User: The target is a polymerase nucleotidyl transferase domain-containing protein from Bacteroidota.

Target sequence: MLDREQILNYLSANKAYFTSKYYVDKIGITGSFSRGDYTKNSDIDIVVFFNKEAKNNRIFRLYINLQEELEKHFHRNIDIIVNGKVLPAFQDKVLKETQYV

Starting minibinder: SSEEEFMEDAREFLEMLIEQRKEIIEDRKEVVKEYLEGKDKERVKDKLHKLLSKIRKLIPRVIFLVNVVPENQ

Predicted structure:
């Protein structure tokens, strides 16, 4: 029942909150939810760019806390990909598939 | 200091990744054992799926750590 538009709408509606609390510059989805081939058990792949102030504010803790908050909200496993960085073989695919809010 | 806080943050994150790796190794042992014992195929498939999900979550976290922590720190 969770779909791509529900995820995008939630991220869009809360963009200012993510910026303020998590030092997020850009946030979006990639993977199966962006492609449309997700199932009821699919993980949600989130792409995040933190702003330059994040390193001065415990950026690794921000990463984990953001991941946990999104998991609690969606009741789904969340994978956070920072700056769209994945293994080199998949990099172009991730960049092309990402939809930002 | 800001640098000390960053390195403590990074160290705590690394420790968490090490524990997650240990969990994955133990989960793998359980999946292999159940497969070899001929257990319920749907249950084994479910456990394998969950194991793969944990591995997929770990990879972006490792990439994040290595891209943020400079080699010459």
């Amino acid at each position: 029942m969770l779909d791509r538009e529900q995820i995008l709408n939630y991220l869009s509606a809360n963009k200012a909150y993510f910026t303020s609390k998590y030092y997020v510059d850009k946030i979006g989805i990639t993977g199966s939810f962006s492609r449309g081939d997700y199932t009821k058990n699919s993980d949600i792949d989130i792409v995040v760019f933190f702003n330059k102030e994040a390193k001065n504010n415990r950026i690794f803790r921000l990463y984990i806390n953001l991941q946990e908050e999104l998991e609690k909200h969606f009741h789904r496993n969340i994978d956070i990909i920072v700056n769209g960085k994945v293994l080199p073989a998949f990099q172009d695919k991730v960049l092309k598939e990402t939809q930002y809010v | 200091s800001s640098e000390e806080e960053f390195m403590e943050d990074a160290r705590e994150f690394l420790e968490m990744l090490i524990e997650q790796r240990k969990e994955i190794i133990e989960d793998r042992k359980e999946v292999v054992k159940e497969y070899l014992e001929g257990k319920d195929k749907e249950r084994v498939k479910d456990k394998l799926h969950k194991l793969l999900s944990k591995i997929r979550k770990l990879i972006p976290r490792v990439i994040f750590l290595v891209n943020v922590v400079p080699e010459n720190q």

All structures and binding outcomes here are computed, not measured.

Is the binder's R56K variant predicted to bind less well than the starting design?

Model: No, comparable binding is predicted. Lysine keeps the positive charge and the salt bridge to target D43.

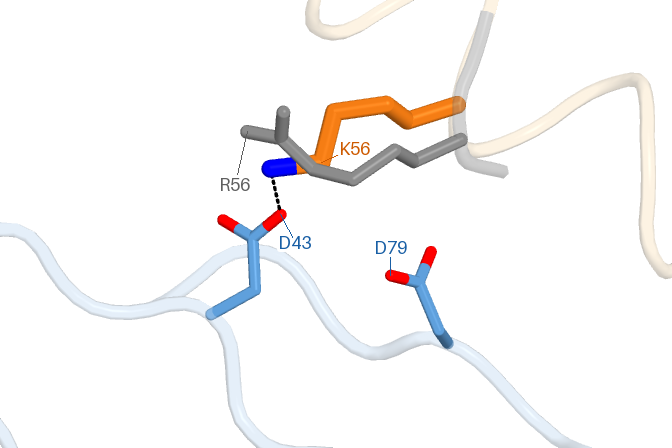
R56K near target D43 and D79, with the old side chain gray, the new one orange and target residues blue. These views use one predicted model apiece and draw its polar contacts as dashes; the text goes by what most predictions agree on, which may be fewer bonds.

User: Suppose someone swaps in F6Y+D9Q+S53R+L65M. Is that an upgrade?

Model: No, a large predicted downgrade. Binder D9 hydrogen-bonds to the backbone of target I59, F60 and R61, and glutamine loses those bonds. Binder M65 also gives up leucine's contact with target F60, while Y6 keeps its partners and R53 trades a hydrogen bond for packing. Losing D9 is a plausible cause, though not isolated.

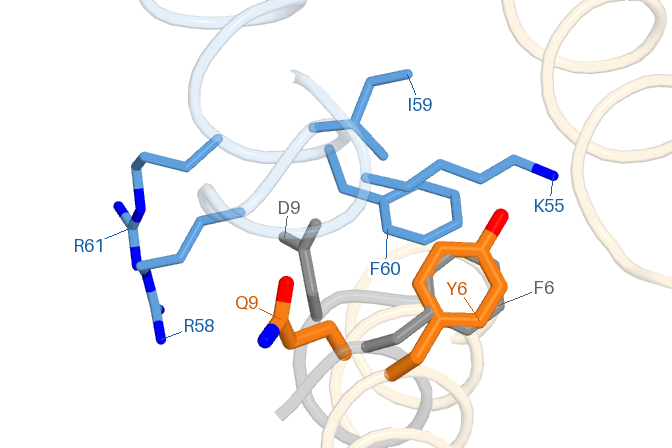
D9Q and F6Y beside target K55 and R58 through R61.

User: Consider F6W+D9S. Does it raise, lower or preserve predicted binding?

Model: It sharply lowers predicted binding, leaving no reliable pose. Serine lacks the charge and reach of binder D9, and tryptophan may crowd target K55 and F60, where binder F6 rests.

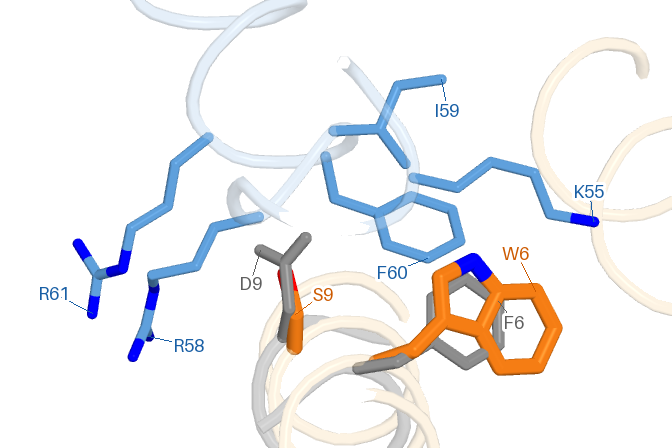
D9S and F6W beside target K55 and R58 through R61.

User: Is E8R+S53L expected to bind less well than the running best?

Model: No, similar binding is expected. Binder position 8 has no lasting target contact either way. L53 only grazes target D43 and N77, so serine's hydrogen bond to N77 seems dispensable.

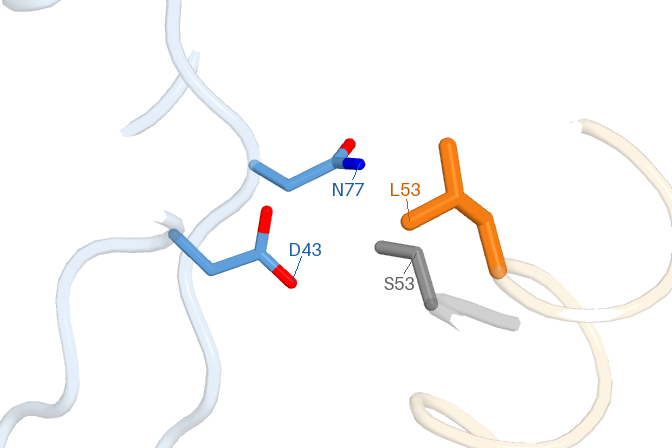
S53L near target D43 and N77.

User: Would swapping in E8Q+D9I be an upgrade?

Model: No, a steep predicted downgrade, with no dependable placement. Since binder position 8 tolerates arginine, suspicion falls on I9, whose side chain cannot hydrogen-bond. Aspartate probably suits this spot because it caps the exposed backbone NH groups at the start of a target helix.

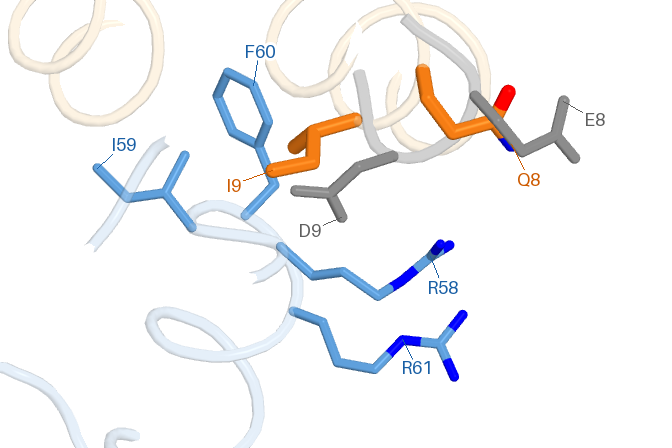
D9I and E8Q, laid onto the earlier pose, near target R58 through R61.

User: Does R56E raise, lower or preserve predicted binding?

Model: It preserves predicted binding. The salt bridge to target D43 gives way to a negative charge near target D43 and D79. The contacts don't explain this tolerance, but the bridge appears to matter little.

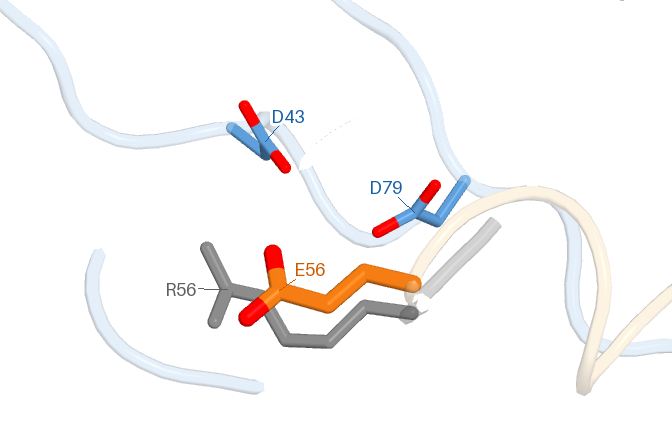
R56E near target D43 and D79.

User: Is weaker binding predicted for F13M+F64E?

Model: Yes, far weaker binding is predicted, and the pose becomes uncertain. Binder F13 lies against target F60, Y63 and I64, and binder F64 against target F50, I59, F60, Y63 and V82. Removing both rings and adding a charge likely disrupts this hydrophobic core.

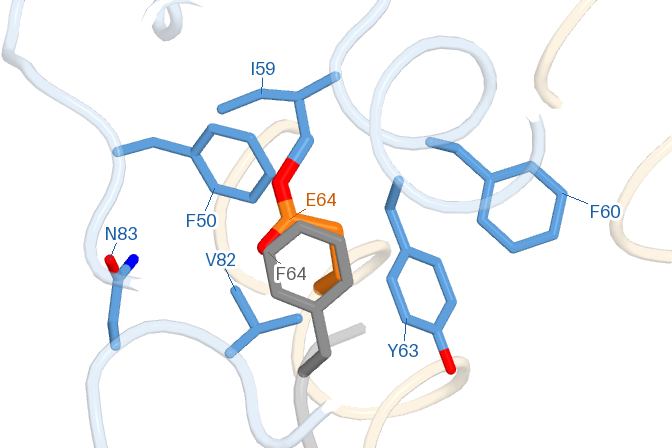
F64E among target F50, I59, F60, Y63 and V82.

User: Suppose H49F+R56Q+I63E+F64I goes in. An upgrade?

Model: No, a major predicted downgrade, without a trustworthy pose. Binder H49 has no stable target contact and position 56 has proved tolerant. Likelier causes are the smaller residue at binder position 64 and the charge replacing binder I63, which touches target K85, V86 and L87.

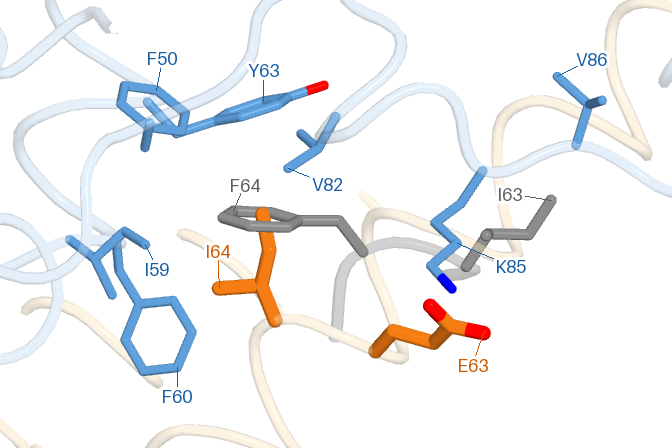
F64I and I63E near target F60, Y63, V82, K85 and V86.

User: Consider F6R+D9Y+F13I+R56F. What happens to predicted binding?

Model: Predicted binding drops greatly, and no clear arrangement emerges. The binder's first helix loses its capping aspartate and both rings that meet target F60, so no single substitution can be blamed.

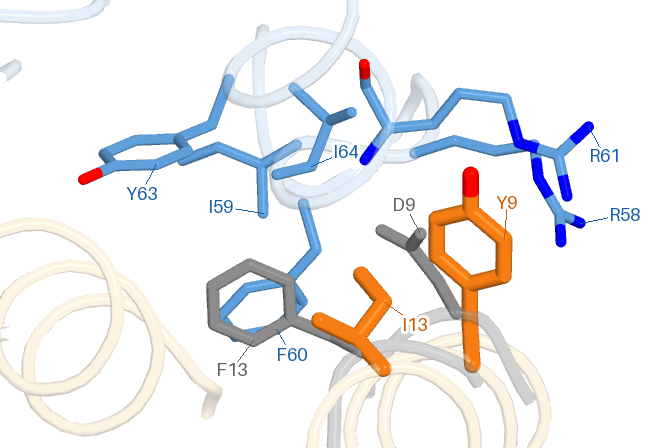
D9Y and F13I, laid onto the earlier pose, near target R58, F60, Y63 and I64.

User: Is A10D expected to bind less well?

Model: Yes, much weaker binding is expected, with no credible pose. Binder A10 sits against target F60. A larger, charged side chain probably neither fits nor finds a polar partner there.

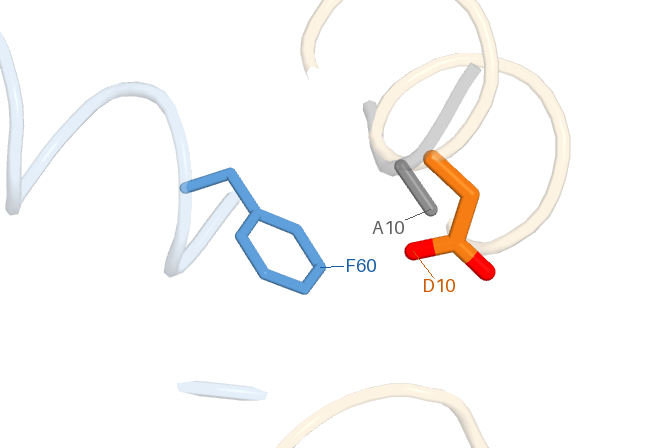
A10D, laid onto the earlier pose, beside target F60.

User: Would V69M be an upgrade?

Model: No, more of a wash in the predictions. Methionine loses binder V69's contact with target F60, suggesting that contact is peripheral.

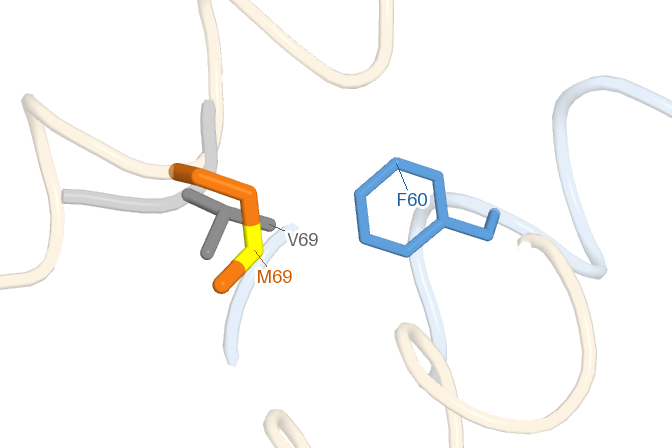
V69M near target F60.

User: Does R61F raise, lower or preserve predicted binding?

Model: It lowers predicted binding greatly, and the binder cannot be placed with confidence. Binder R61 lies along target Y63 and hydrogen-bonds to target Q67. Phenylalanine cannot make that bond, and its rigid ring may fit poorly.

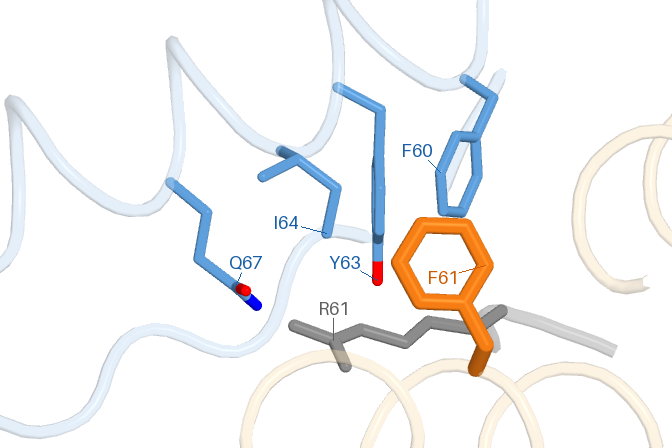
R61F near target F60, Y63, I64 and Q67.

User: Is K57R+R61M predicted to bind less well than the running best?

Model: No, better binding is predicted, and this becomes the running best. Binder M61 keeps the packing on target Y63 but drops the bond to target Q67. Binder R57 now bonds to and rests on Q67, while retaining lysine's salt bridge to target E71. Binder D9 also gains a salt bridge to target R58. Methionine's flexibility may let it fit where phenylalanine does not.

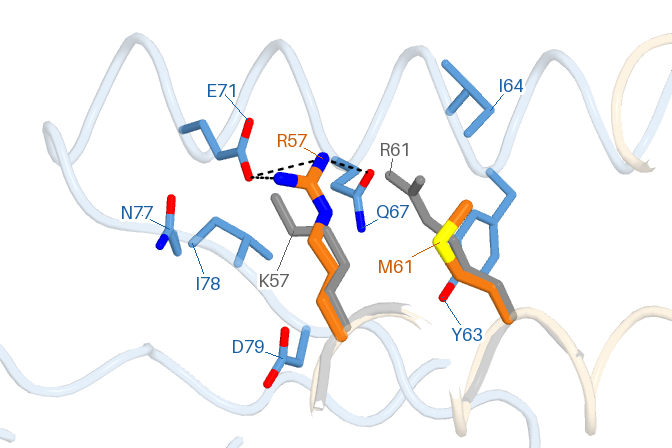
K57R and R61M near target Y63, Q67 and E71.

User: Suppose someone adds M16H+R57K+N67I+N72L. Is that an upgrade?

Model: Yes, a predicted upgrade, and the new running best. Binder I67 packs against target K85, which asparagine only brushes, and binder V68 shifts from target F60 to V82 and K85. Binder H16 keeps methionine's contact with target I64, and binder L72 just reaches target K55 and I59. The restored K57 keeps the bridge to target E71 without the Q67 hydrogen bond, so that bond seems optional. Added nonpolar contact may explain the gain, but no substitution is isolated.

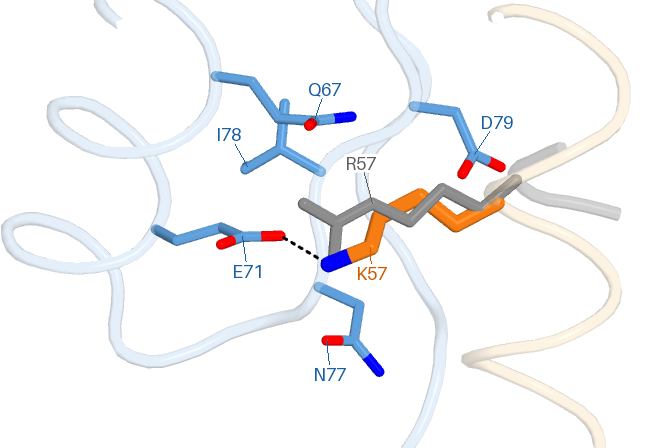
R57K near target Q67, E71 and N77.

User: Consider S53E+K57Y+L65D+I67V. How does predicted binding respond?

Model: Predicted binding falls steeply, with no settled pose. Binder E53 brings a negative charge toward target D43, Y57 cannot form the salt bridge to target E71, and D65 puts a charge where leucine meets target F60. Binder V67 offers target K85 less surface. Any could contribute.

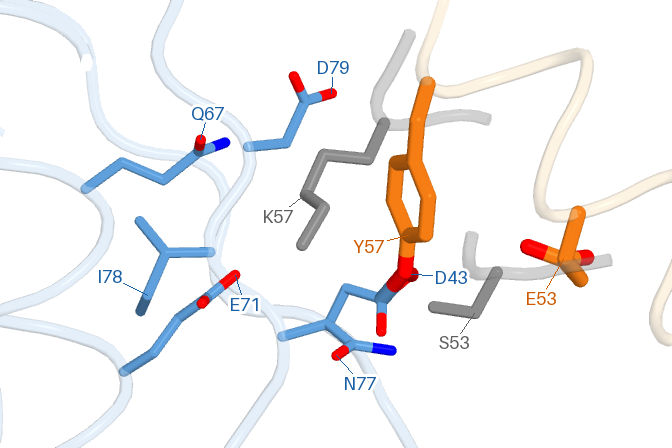
K57Y and S53E near target D43, Q67, E71 and N77.

User: Is I63L+F64V expected to bind less well?

Model: Yes, weaker binding is expected. Binder L63 keeps target V86 but loses K85 and L87, while binder V64 keeps target F60 and V82 but loses I59 and Y63. Both remain hydrophobic, so size and shape seem to matter too.

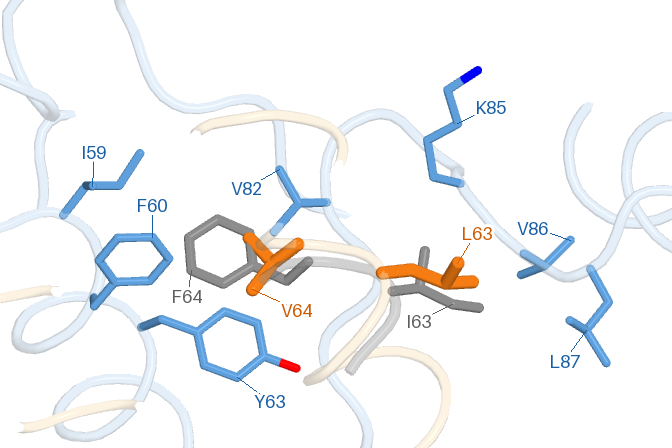
F64V and I63L near target I59, F60, Y63, V82 and K85 through L87.

User: Would swapping in P60I be an upgrade?

Model: Yes, a predicted upgrade that becomes the running best. Isoleucine touches target D79 and I81, as proline does. Nearby, binder K57 gains hydrogen bonds to target N77 and the I78 backbone, and binder I59 meets target L87. Removing a proline may let the binder's second helix settle more closely.

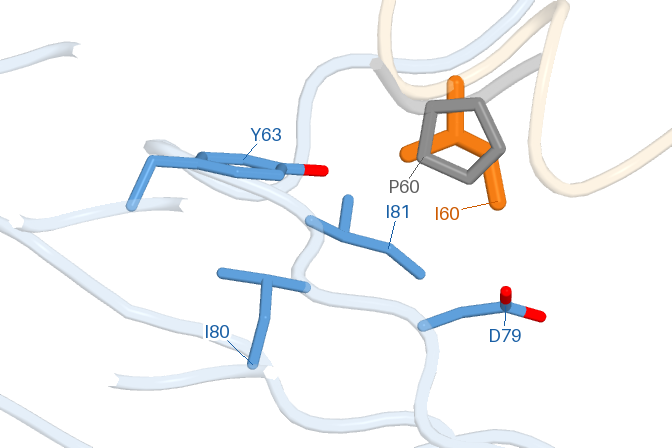
P60I near target Y63, D79, I80 and I81.

User: Does E12D raise, lower or preserve predicted binding?

Model: It preserves predicted binding, so the running best stands. The shorter side chain loses binder E12's salt bridges to target R58 and R61, and binder D9 loses its bridge to R58. These pairings apparently add little.

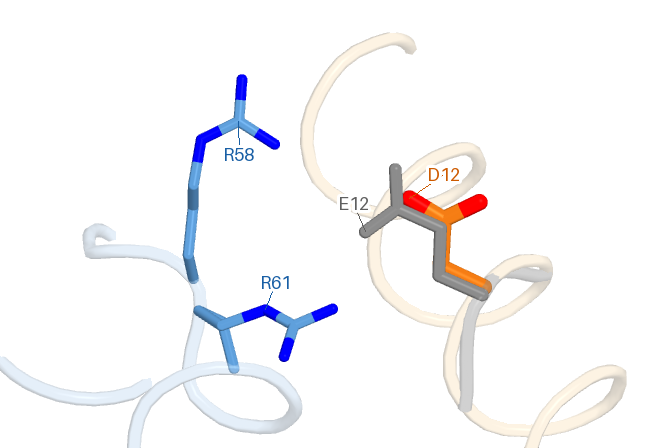
E12D near target R58 and R61.

User: Which design is best overall, and what does this target want?

Model: The best carries M16H+P60I+R61M+N67I+N72L. It is predicted to bind far better than the start, with a confidently modelled interface.

Final sequence: SSEEEFMEDAREFLEHLIEQRKEIIEDRKEVVKEYLEGKDKERVKDKLHKLLSKIRKLIIMVIFLVIVVPELQ

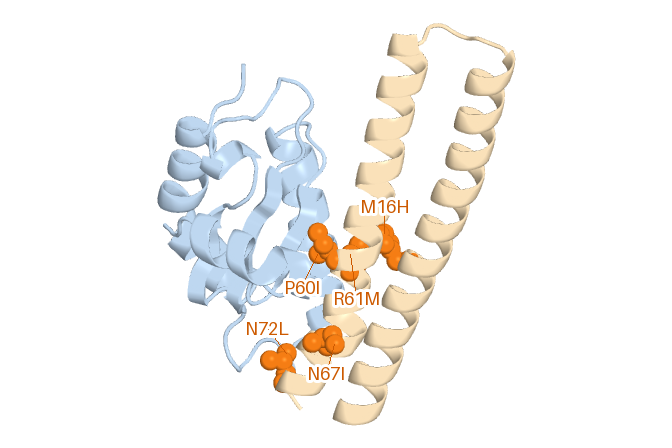
The final complex, with the target pale blue, the binder pale orange and side chains that differ from the start as orange spheres.

The predictions favor a hydrophobic core around target F60 and Y63: aromatic rings at binder positions 13 and 64, a small alanine at 10, and a flexible chain such as methionine at 61. They favor aspartate at binder position 9 to cap the target helix. Every design replacing D9, F13 or F64 fares worse, though always with other substitutions present.

Along the binder's second helix, they favor isoleucine over proline at 60, isoleucine at 63 and 67 against the target's K85 loop, and a positive residue at 57 facing target E71. Binder positions 8, 12, 53, 56 and 69 tolerate at least some change. The predictions argue against charges beside target F60 at binder positions 10, 64 or 65, a smaller residue at 64, and phenylalanine at 61.